Engineer: The target is the DUF4406 domain-containing protein from Flavobacterium.
Target sequence: MKSTIHENQSLNKSMSKKIYIAGKITNEPFHHVVIKFKEAQTTIEKLGFEVVNPIVVVNNSTEPWESAMKTCLKAMLDCDGIVILPCWQLSRGAQIERQLAEDLDMMIFNYDSFGLKVLKARLCNNSQPLIQ
Starting binder, the first running best: SELRRRVVARLEAIADSAPPEFQLKFRAVAFLAEYASPAELRELDALLDEAERRGGRGTSEGYQRLYNRLARVERRMFPGLDQ

This is the structural model for those sequences.
Amino acid sequence: MKSTIHENQSLNKSMSKKIYIAGKITNEPFHHVVIKFKEAQTTIEKLGFEVVNPIVVVNNSTEPWESAMKTCLKAMLDCDGIVILPCWQLSRGAQIERQLAEDLDMMIFNYDSFGLKVLKARLCNNSQPLIQ
Amino acid sequence: SELRRRVVARLEAIADSAPPEFQLKFRAVAFLAEYASPAELRELDALLDEAERRGGRGTSEGYQRLYNRLARVERRMFPGLDQ
């Protein structure tokens, strides 16, 4: 009991939860998209999560949209939950990701102050609260 | 790696000194350089060296040209960004 919680947190760190970021990528200036996802990644990492960023996941100099989408979907399906950036409704890719996550009962969190608090409460440390 | 750290630091320095309309552009390039292959890092580093030799003036045209060349290398890494 004394140090067991500390050791469990170390083990849980090696099995930290993975969060996929979904949001609008197409039809925006390149640098705006990159910064948007970078800032979200940094914020979620500070909460203690491993982040899967679709900007980083897609890696092919000639890859068409469909192939990039499949690669991102594979990465998303390996995650414990997804965080949805604002304006996702304007993106065909993000709508596909959200719909699939809903259909598979994955955890979905909005990228806002409330959603990030819920994300932290639901997925951070998997440990049961010590006090009810 | 040393090469990655040097390239990222060079790009962040440009972002820090660039006119406001270019700062986010160079920060985006710097972020993606964290994930670049060694070959891509050498390309970015060479473009930075070339820009310094030209006396990359601090004109909008100079910043825009440098950004476009750097972004072209990185868009090859992430082709879905621009459709």
């Amino acid at each position: 009991m004394k140090s067991t919680i500390h050791e469990n947190q170390s083990l849980n760190k090696s099995m930290s939860k993975k969060i996929y970021i979904a949001g609008k990528i197409t039809n925006e200036p390149f640098h705006h998209v990159v910064i948007k996802f970078k800032e979200a990644q940094t914020t979620i990492e500070k909460l203690g999560f491993e982040v899967v960023n679709p900007i980083v996941v897609v890696n092919n100099s000639t890859e068409p949209w469909e192939s990039a989408m499949k690669t991102c979907l594979k990465a998303m399906l390996d995650c414990d939950g997804i965080v949805i950036l604002p304006c996702w409704q304007l993106s065909r890719g993000a709508q596909i990701e959200r719909q699939l996550a809903e259909d598979l009962d994955m955890m979905i969190f909005n990228y806002d102050s409330f959603g990030l608090k819920v994300l932290k409460a639901r997925l951070c440390n998997n440990s049961q609260p010590l006090i009810q | 790696s040393e090469l990655r750290r040097r390239v990222v630091a060079r790009l962040e320095a440009i972002a820090d000194s660039a006119p406001p309309e270019f700062q986010l552009k160079f920060r985006a390039v710097a972020f993606l350089a964290e994930y670049a292959s060694p070959a891509e890092l050498r390309e970015l580093d060479a473009l930075l060296d070339e820009a310094e030799r030209r006396g990359g003036r601090g004109t909008s045209e100079g910043y825009q040209r440098l950004y476009n060349r750097l972004a072209r290398v990185e868009r090859r890494m992430f082709p879905g960004l621009d459709q």
Every structure and binding effect discussed here is computed by a model, and none is a laboratory measurement. The first mutant is Y67R + R75L, both in helix 4. What happens?

Analyst: Predicted binding is greatly reduced, so the starting design stays the running best. There, Y67 only grazes target F30 and H31, while R75 lies against F30. The model can't place the mutant reliably, so its new contacts can't be read. Arginine gives up the aromatic ring of Y67, a possible factor, but the two mutations can't be separated.

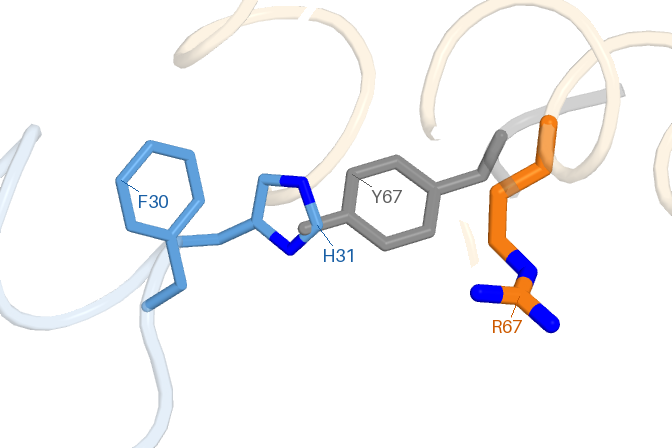
Close-up of Y67R, with the old side chain in gray, the new one orange and target residues F30 and H31 in blue. Here and below, any dashes link polar atoms that lie close in one sampled model; some don't hold up in repeat predictions, and the text doesn't count them.

Engineer: Next is E74F, also in helix 4.

Analyst: This one is predicted to stabilize the complex, and F74 is carried forward. E74 has only a marginal contact with target F30; F74 sits lightly near F30 and N59. The binder also shifts, with F78 gaining target V58 and L81 gaining V33, while Q83 loses T26. An aromatic side chain probably suits the neighborhood of F30 better than a negative charge.

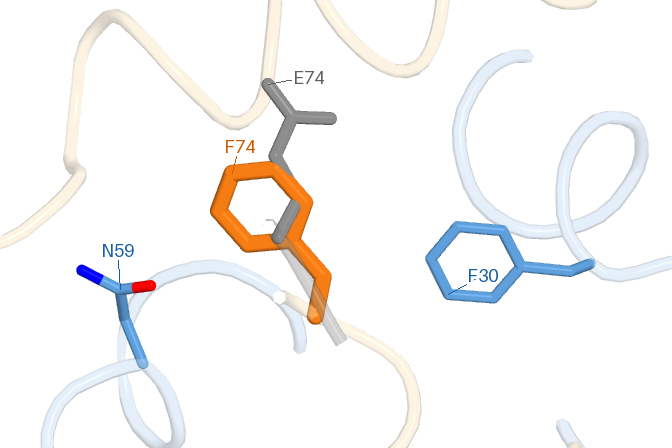
Close-up of E74F, with target residues F30 and N59.

Engineer: Then A28Y + F78W, one in helix 2 and one in the C-terminal loop.

Analyst: The mutant is predicted to destabilize the complex badly, and the running best stands. In it, A28 fits against target H31, V34 and I35, and F78 covers I55 and V58. No dependable placement emerges for the mutant. Tyrosine is far larger than alanine and may not fit at 28, though F78W could share the blame.

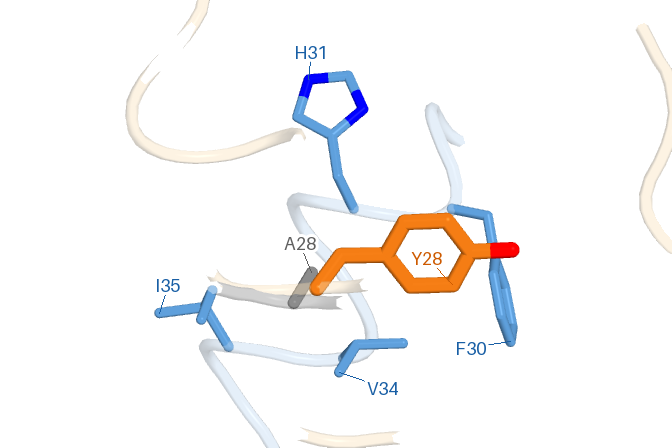
Close-up of A28Y, with target residues F30, H31, V34 and I35.

Engineer: What about A28L on its own?

Analyst: Again, a large predicted loss of binding, and A28 stays. The same three target residues, H31, V34 and I35, surround this position, and the model again finds no pose to trust. Leucine is as greasy as this patch could ask for, so the likelier problem is size. Here only one mutation is involved, so the loss belongs to it.

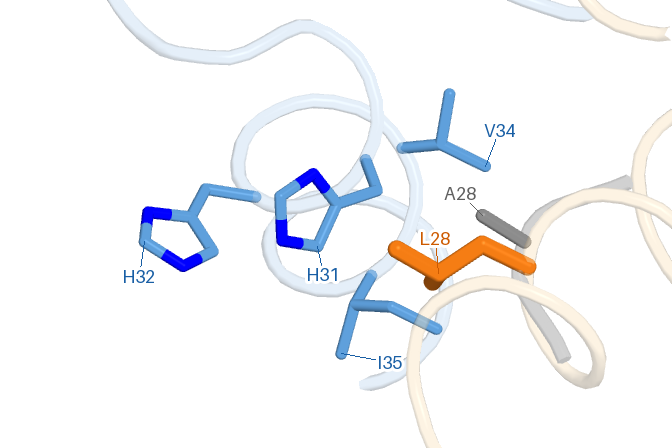
Close-up of A28L, laid onto the earlier design's pose, with target residues H31, H32, V34 and I35.

Engineer: F31P, in the middle of helix 2?

Analyst: Predicted binding drops sharply, and F31 is kept. Its ring contacts target K38 and V56 in the running best. The mutant has no reliable pose. Proline is a poor fit inside a helix and also removes the aromatic ring; either could plausibly account for the loss.

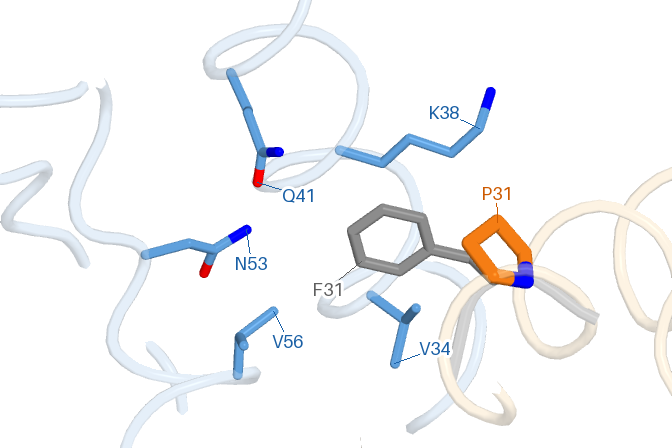
Close-up of F31P, laid onto the earlier design's pose, with target residues V34, K38, Q41, N53 and V56.

Engineer: Now K25F + E40D, in helices 2 and 3.

Analyst: Predicted binding is reduced, so neither mutation is kept. K25 rests on target H31; F25 keeps that contact and adds F30. E40 has a marginal contact with N59, which D40 lacks. Elsewhere the pose moves: L24 gains H31 and H32, and F78 trades V58 for V56, but F31 loses V56 and L81 loses I25. Those losses may outweigh the extra contact at 25, though the pair leaves the cause open.

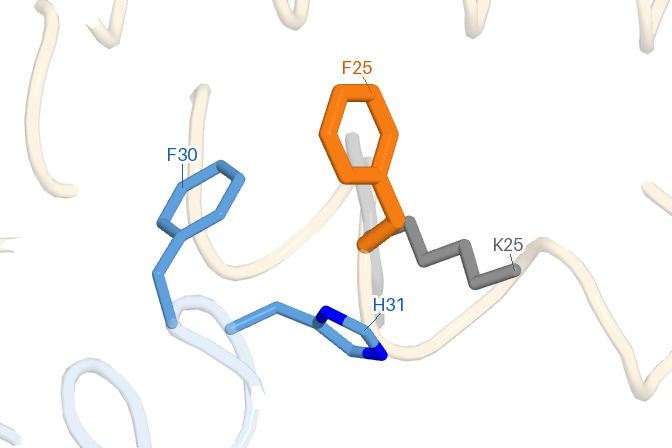
Close-up of K25F, with target residues F30 and H31.

Engineer: R75W, in helix 4?

Analyst: Predicted binding is essentially unchanged, and R75 remains in the running best. Both side chains lie against target F30. Tryptophan gives up arginine's positive charge but offers a broad aromatic surface, which may be a fair exchange beside a phenylalanine.

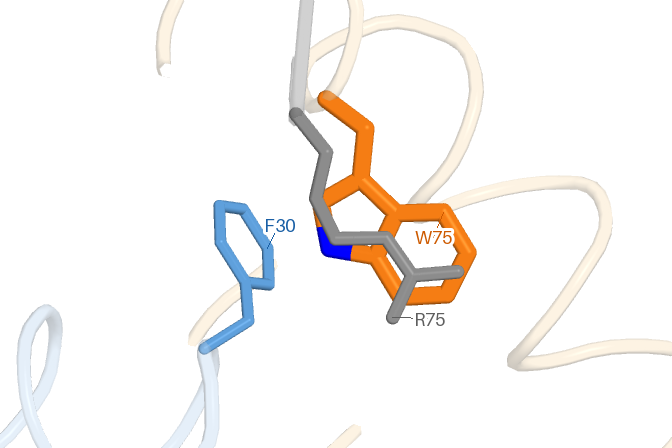
Close-up of R75W, with target residue F30.

Engineer: L32E + A36L, at helix 2 and the loop just after it?

Analyst: The complex is predicted to be strongly destabilized, and the running best is untouched. L32 fills a greasy spot against target F30 and V34, while A36 only skirts N59. The mutant can't be placed with confidence. A negative charge among hydrophobic side chains is a likely cost, but A36L wasn't tested apart from it.

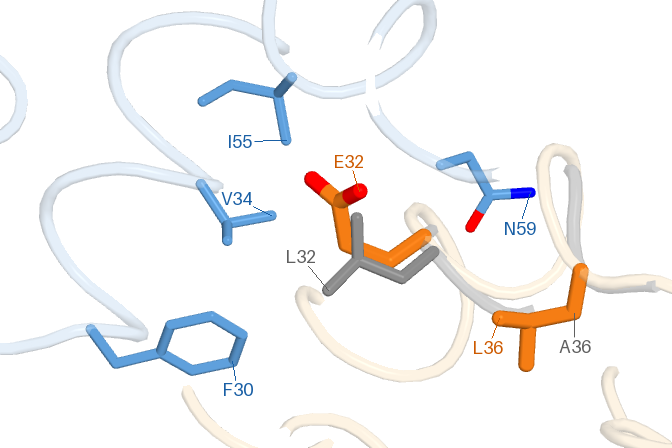
Close-up of L32E and A36L, laid onto the earlier design's pose, with target residues F30, V34, I55 and N59.

Engineer: P38E, at helix 3?

Analyst: No real change in predicted binding, so P38 stays. Neither side chain has a lasting contact with the target. There are small differences elsewhere: the backbone of M77 forms a hydrogen bond with the backbone of target S61, and L81 loses V33. The position probably matters little because it sits away from the interface.

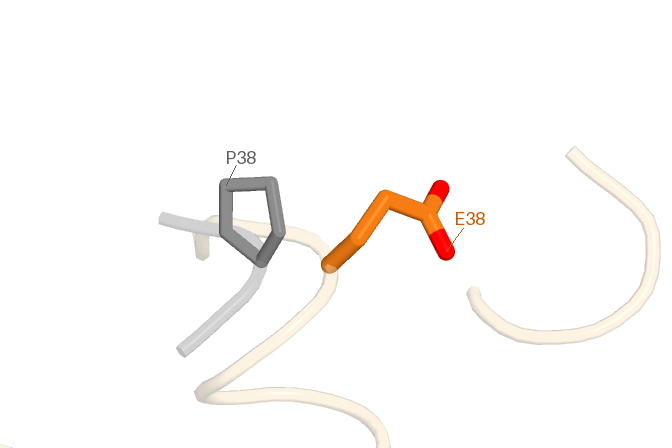
Close-up of P38E, with no target residue near enough to be drawn.

Engineer: R27Q, in helix 2?

Analyst: Predicted binding is improved, and Q27 joins F74 in the running best. Both the old and new side chains only brush target I35, so the local contact doesn't explain the gain. F31 now also reaches Q41, and F78 also reaches W65. Those additions may help, though why a change at 27 brings them isn't clear from the contacts.

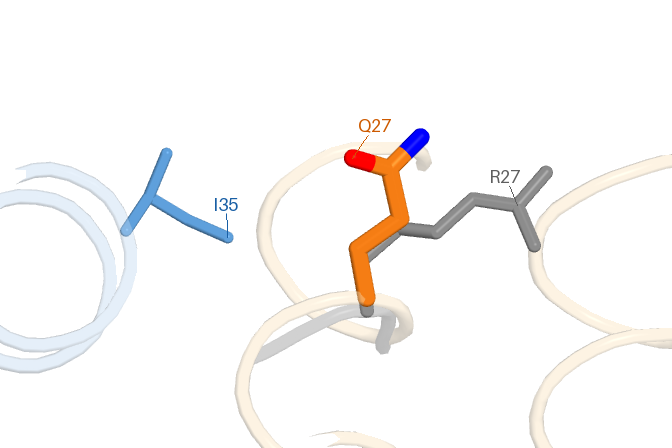
Close-up of R27Q, with target residue I35.

Engineer: K25M alone, on that new background?

Analyst: It is predicted to weaken binding, so K25 is retained. Lysine and methionine both cover target H31. The differences lie elsewhere: R75 loses F30, and F78 loses N59 and W65. Losing those aromatic and polar neighbors is a plausible reason, since the contact at 25 itself survives.

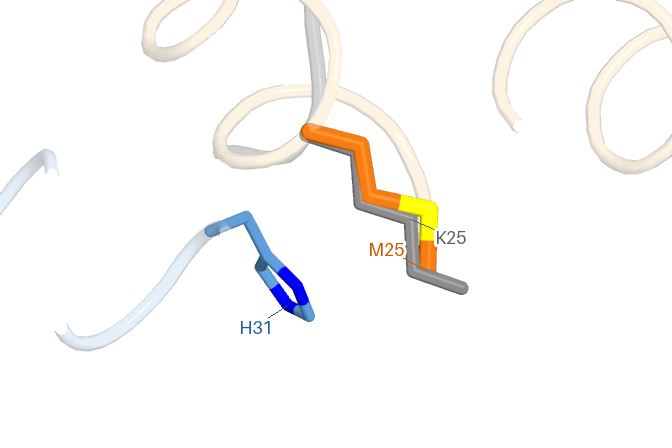
Close-up of K25M, with target residue H31.

Engineer: A28T + Q83L, in helix 2 and at the C-terminus?

Analyst: Predicted binding falls heavily, and the running best is unchanged. A28 still sits against target H31, V34 and I35, whereas Q83 is only at the fringe of N27 and E28. The mutant yields no trustworthy pose. Threonine is bulkier than alanine, which may again be too much at 28, but Q83L can't be excluded as a contributor.

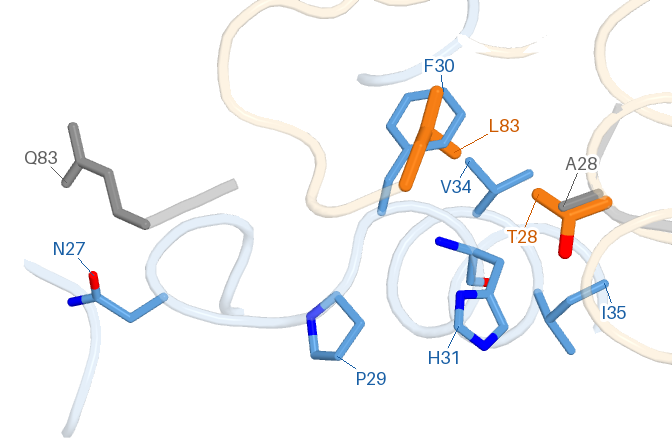
Close-up of A28T and Q83L, laid onto the earlier design's pose, with target residues N27, P29, F30, H31, V34 and I35.

Engineer: K25M + M77H, in helices 2 and 4?

Analyst: Predicted binding is greatly improved, and both mutations are carried forward. M25 still covers target H31. M77 has only loose contacts around V58, N59, S61, E63 and W65; H77 settles on N59 and its side chain hydrogen-bonds to that residue's backbone. Y67 also gains H31, and F74 now lies firmly on F30. K25M alone was unfavorable, so the gain probably depends on the polar histidine, although M77H alone is untested.

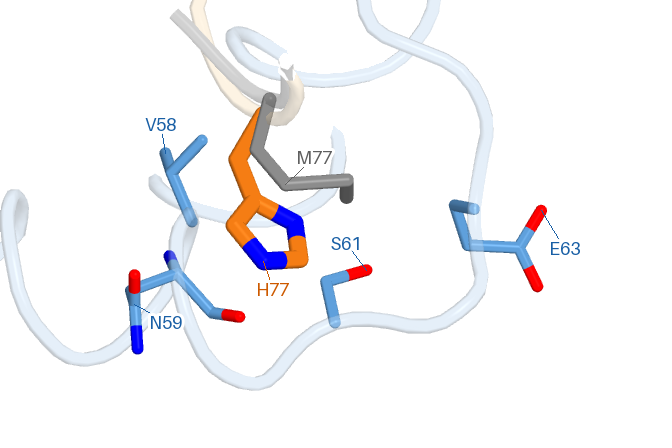
Close-up of M77H, with target residues V58, N59, S61 and E63.

Engineer: F31I + F78I, in helix 2 and the C-terminal loop?

Analyst: A severe predicted loss, so both phenylalanines stay. F31 touches target K38, Q41 and V56; I31 keeps K38 and gains V34 but drops the other two. F78 touches F30, I55, V58, N59 and W65; I78 keeps only F30 and V58. H77 also loses its hydrogen bond to N59, Y67 loses H31 and L81 loses T26, while F74 gains N59. Isoleucine's smaller, non-aromatic side chain probably covers less here, but the two changes can't be ranked.

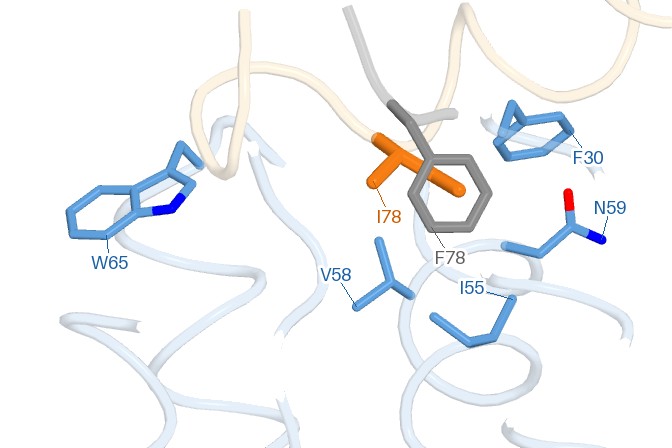
Close-up of F78I, with target residues F30, I55, V58, N59 and W65.

Engineer: L32M + F74D, in helices 2 and 4?

Analyst: The mutant is predicted to be far less stable in complex, and the running best holds. L32 contacts target F30 and V34; M32 keeps V34 but swaps F30 for I55. D74 still lies on F30, as F74 does. After a shift in pose, Y67 loses H31, F78 loses N59 and L81 trades W65 for F30, while F31 gains V34. Aspartate's charge is probably ill-suited to F30, but L32M may contribute.

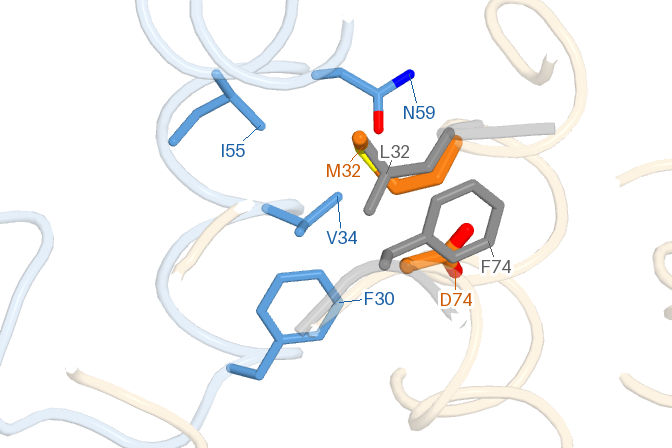
Close-up of L32M and F74D, with target residues F30, V34, I55 and N59.

Engineer: Y35F + F74L, again in helices 2 and 4?

Analyst: Predicted binding is much reduced, so neither is adopted. Y35 contacts target V56 and hydrogen-bonds to Q41. F35 keeps V56 and gains N59, including a hydrogen bond from its backbone, but the one to Q41 is gone. L74 only skims F30 and N59. The binder shifts too: F78 loses N59 and W65, L81 loses T26, and A71 gains F30. The missing tyrosine hydroxyl may matter, as may the lost ring at 74.

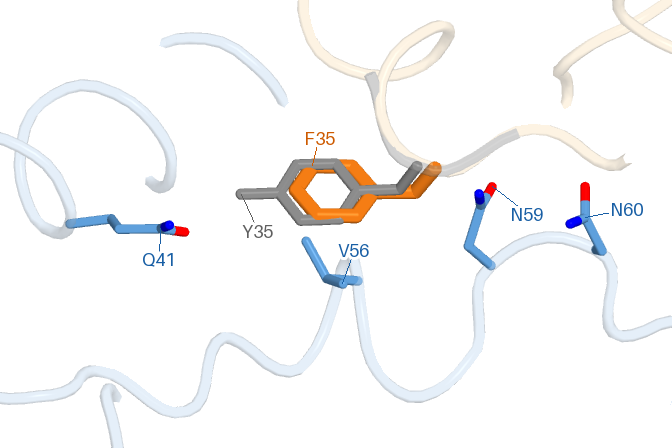
Close-up of Y35F, with target residues Q41, V56, N59 and N60.

Engineer: R75I, returning to helix 4?

Analyst: Predicted binding is reduced, and R75 stays. Isoleucine still rests on target F30, but L81 moves from W65 to F30. Isoleucine has neither arginine's charge nor tryptophan's ring, which may be why it does worse here than R75W did on an earlier background.

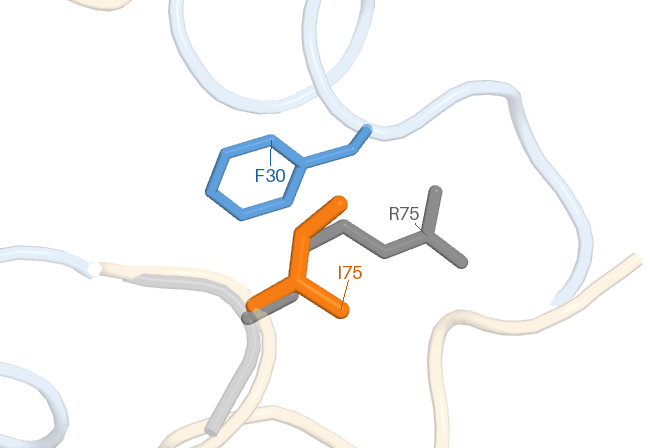
Close-up of R75I, with target residue F30.

Engineer: F74Q + P79L, in helix 4 and the C-terminal loop?

Analyst: The complex is predicted to be heavily destabilized, leaving the running best in place. Q74 still touches target F30, as F74 does, but L79 loses the contact P79 makes with W65. F78 also lets go of N59 and W65, and L81 of T26. In return, the backbone of Y35 hydrogen-bonds to N59, while H77 reaches N60 and hydrogen-bonds to the backbone of S61. Weaker cover over W65 is a plausible cause, with no way to divide it between the mutations.

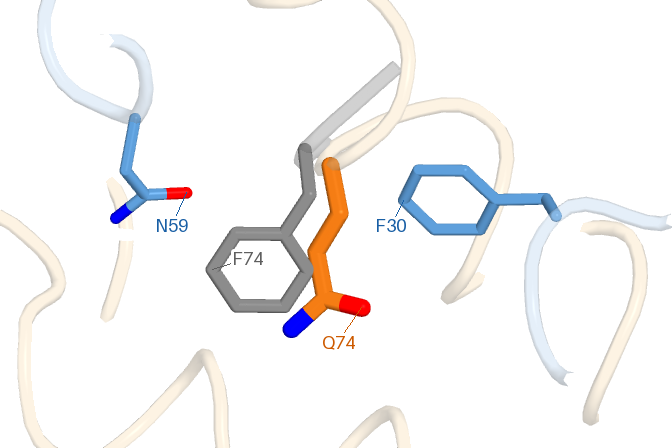
Close-up of F74Q, with target residues F30 and N59.

Engineer: H77Q, in helix 4?

Analyst: It is predicted to weaken the complex, so H77 is kept. Glutamine still contacts target N59, adds V58, and hydrogen-bonds to the backbone of S61 instead of N59. Around it, F78 loses W65 and L81 loses both T26 and W65, while A71 and L81 gain F30 and F74 gains N59. Since glutamine is polar too, polarity alone seems insufficient; the lost W65 contacts may explain the drop.

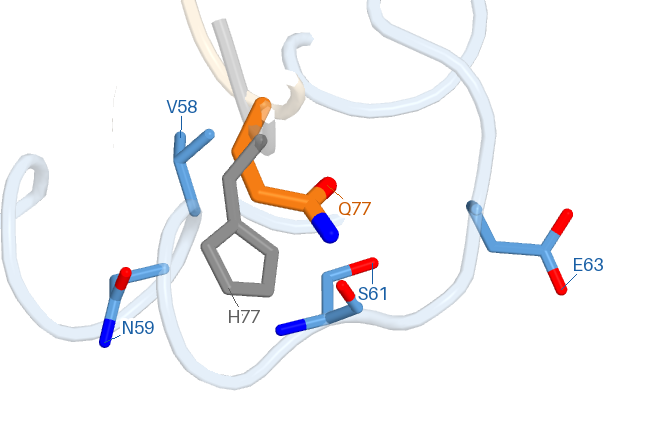
Close-up of H77Q, with target residues V58, N59, S61 and E63.

Engineer: Which design is the overall best, then?

Analyst: The one carrying K25M + R27Q + E74F + M77H, with predicted binding far better than the start.
Final binder: SELRRRVVARLEAIADSAPPEFQLMFQAVAFLAEYASPAELRELDALLDEAERRGGRGTSEGYQRLYNRLARVFRRHFPGLDQ

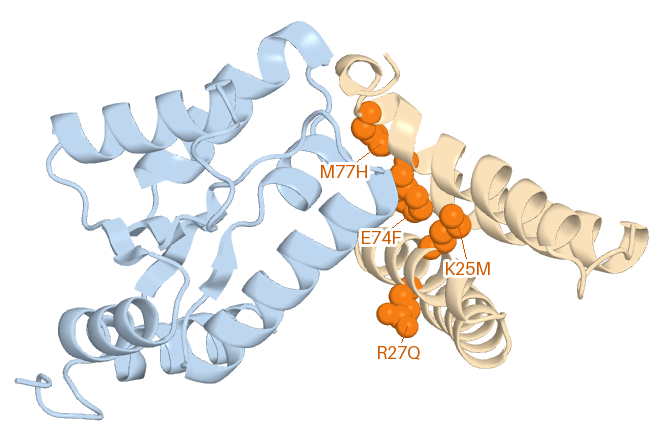
The whole final complex, with the target in pale blue, the binder in pale orange and the side chains that differ from the start as orange spheres.

Engineer: What does this target want from a binder?

Analyst: The predictions favor a mostly hydrophobic helix 2 against the target's F30–Q41 helix and V56. L24 covers I35, L32 covers F30 and V34, and F31 and Y35 reach Q41 and V56. Position 28 should stay small: leucine alone fails badly, and both mutants with other larger residues there fare no better. Proline at 31 is also best avoided.

In helix 4, an aromatic at 74 is favored beside F30, with the caveat that aspartate, leucine and glutamine were each tried alongside another mutation. Arginine or tryptophan serves at 75, while isoleucine is weaker. Histidine at 77 is preferred over glutamine, and it accompanies the one favorable use of methionine at 25.

In the C-terminal loop, F78, P79 and L81 gather around W65, with F78 and L81 reaching further. Replacements at 78 and 79 came only in losing pairs, so keeping them is the cautious choice. The same caution applies to a charge at 32. Position 38 appears free to vary.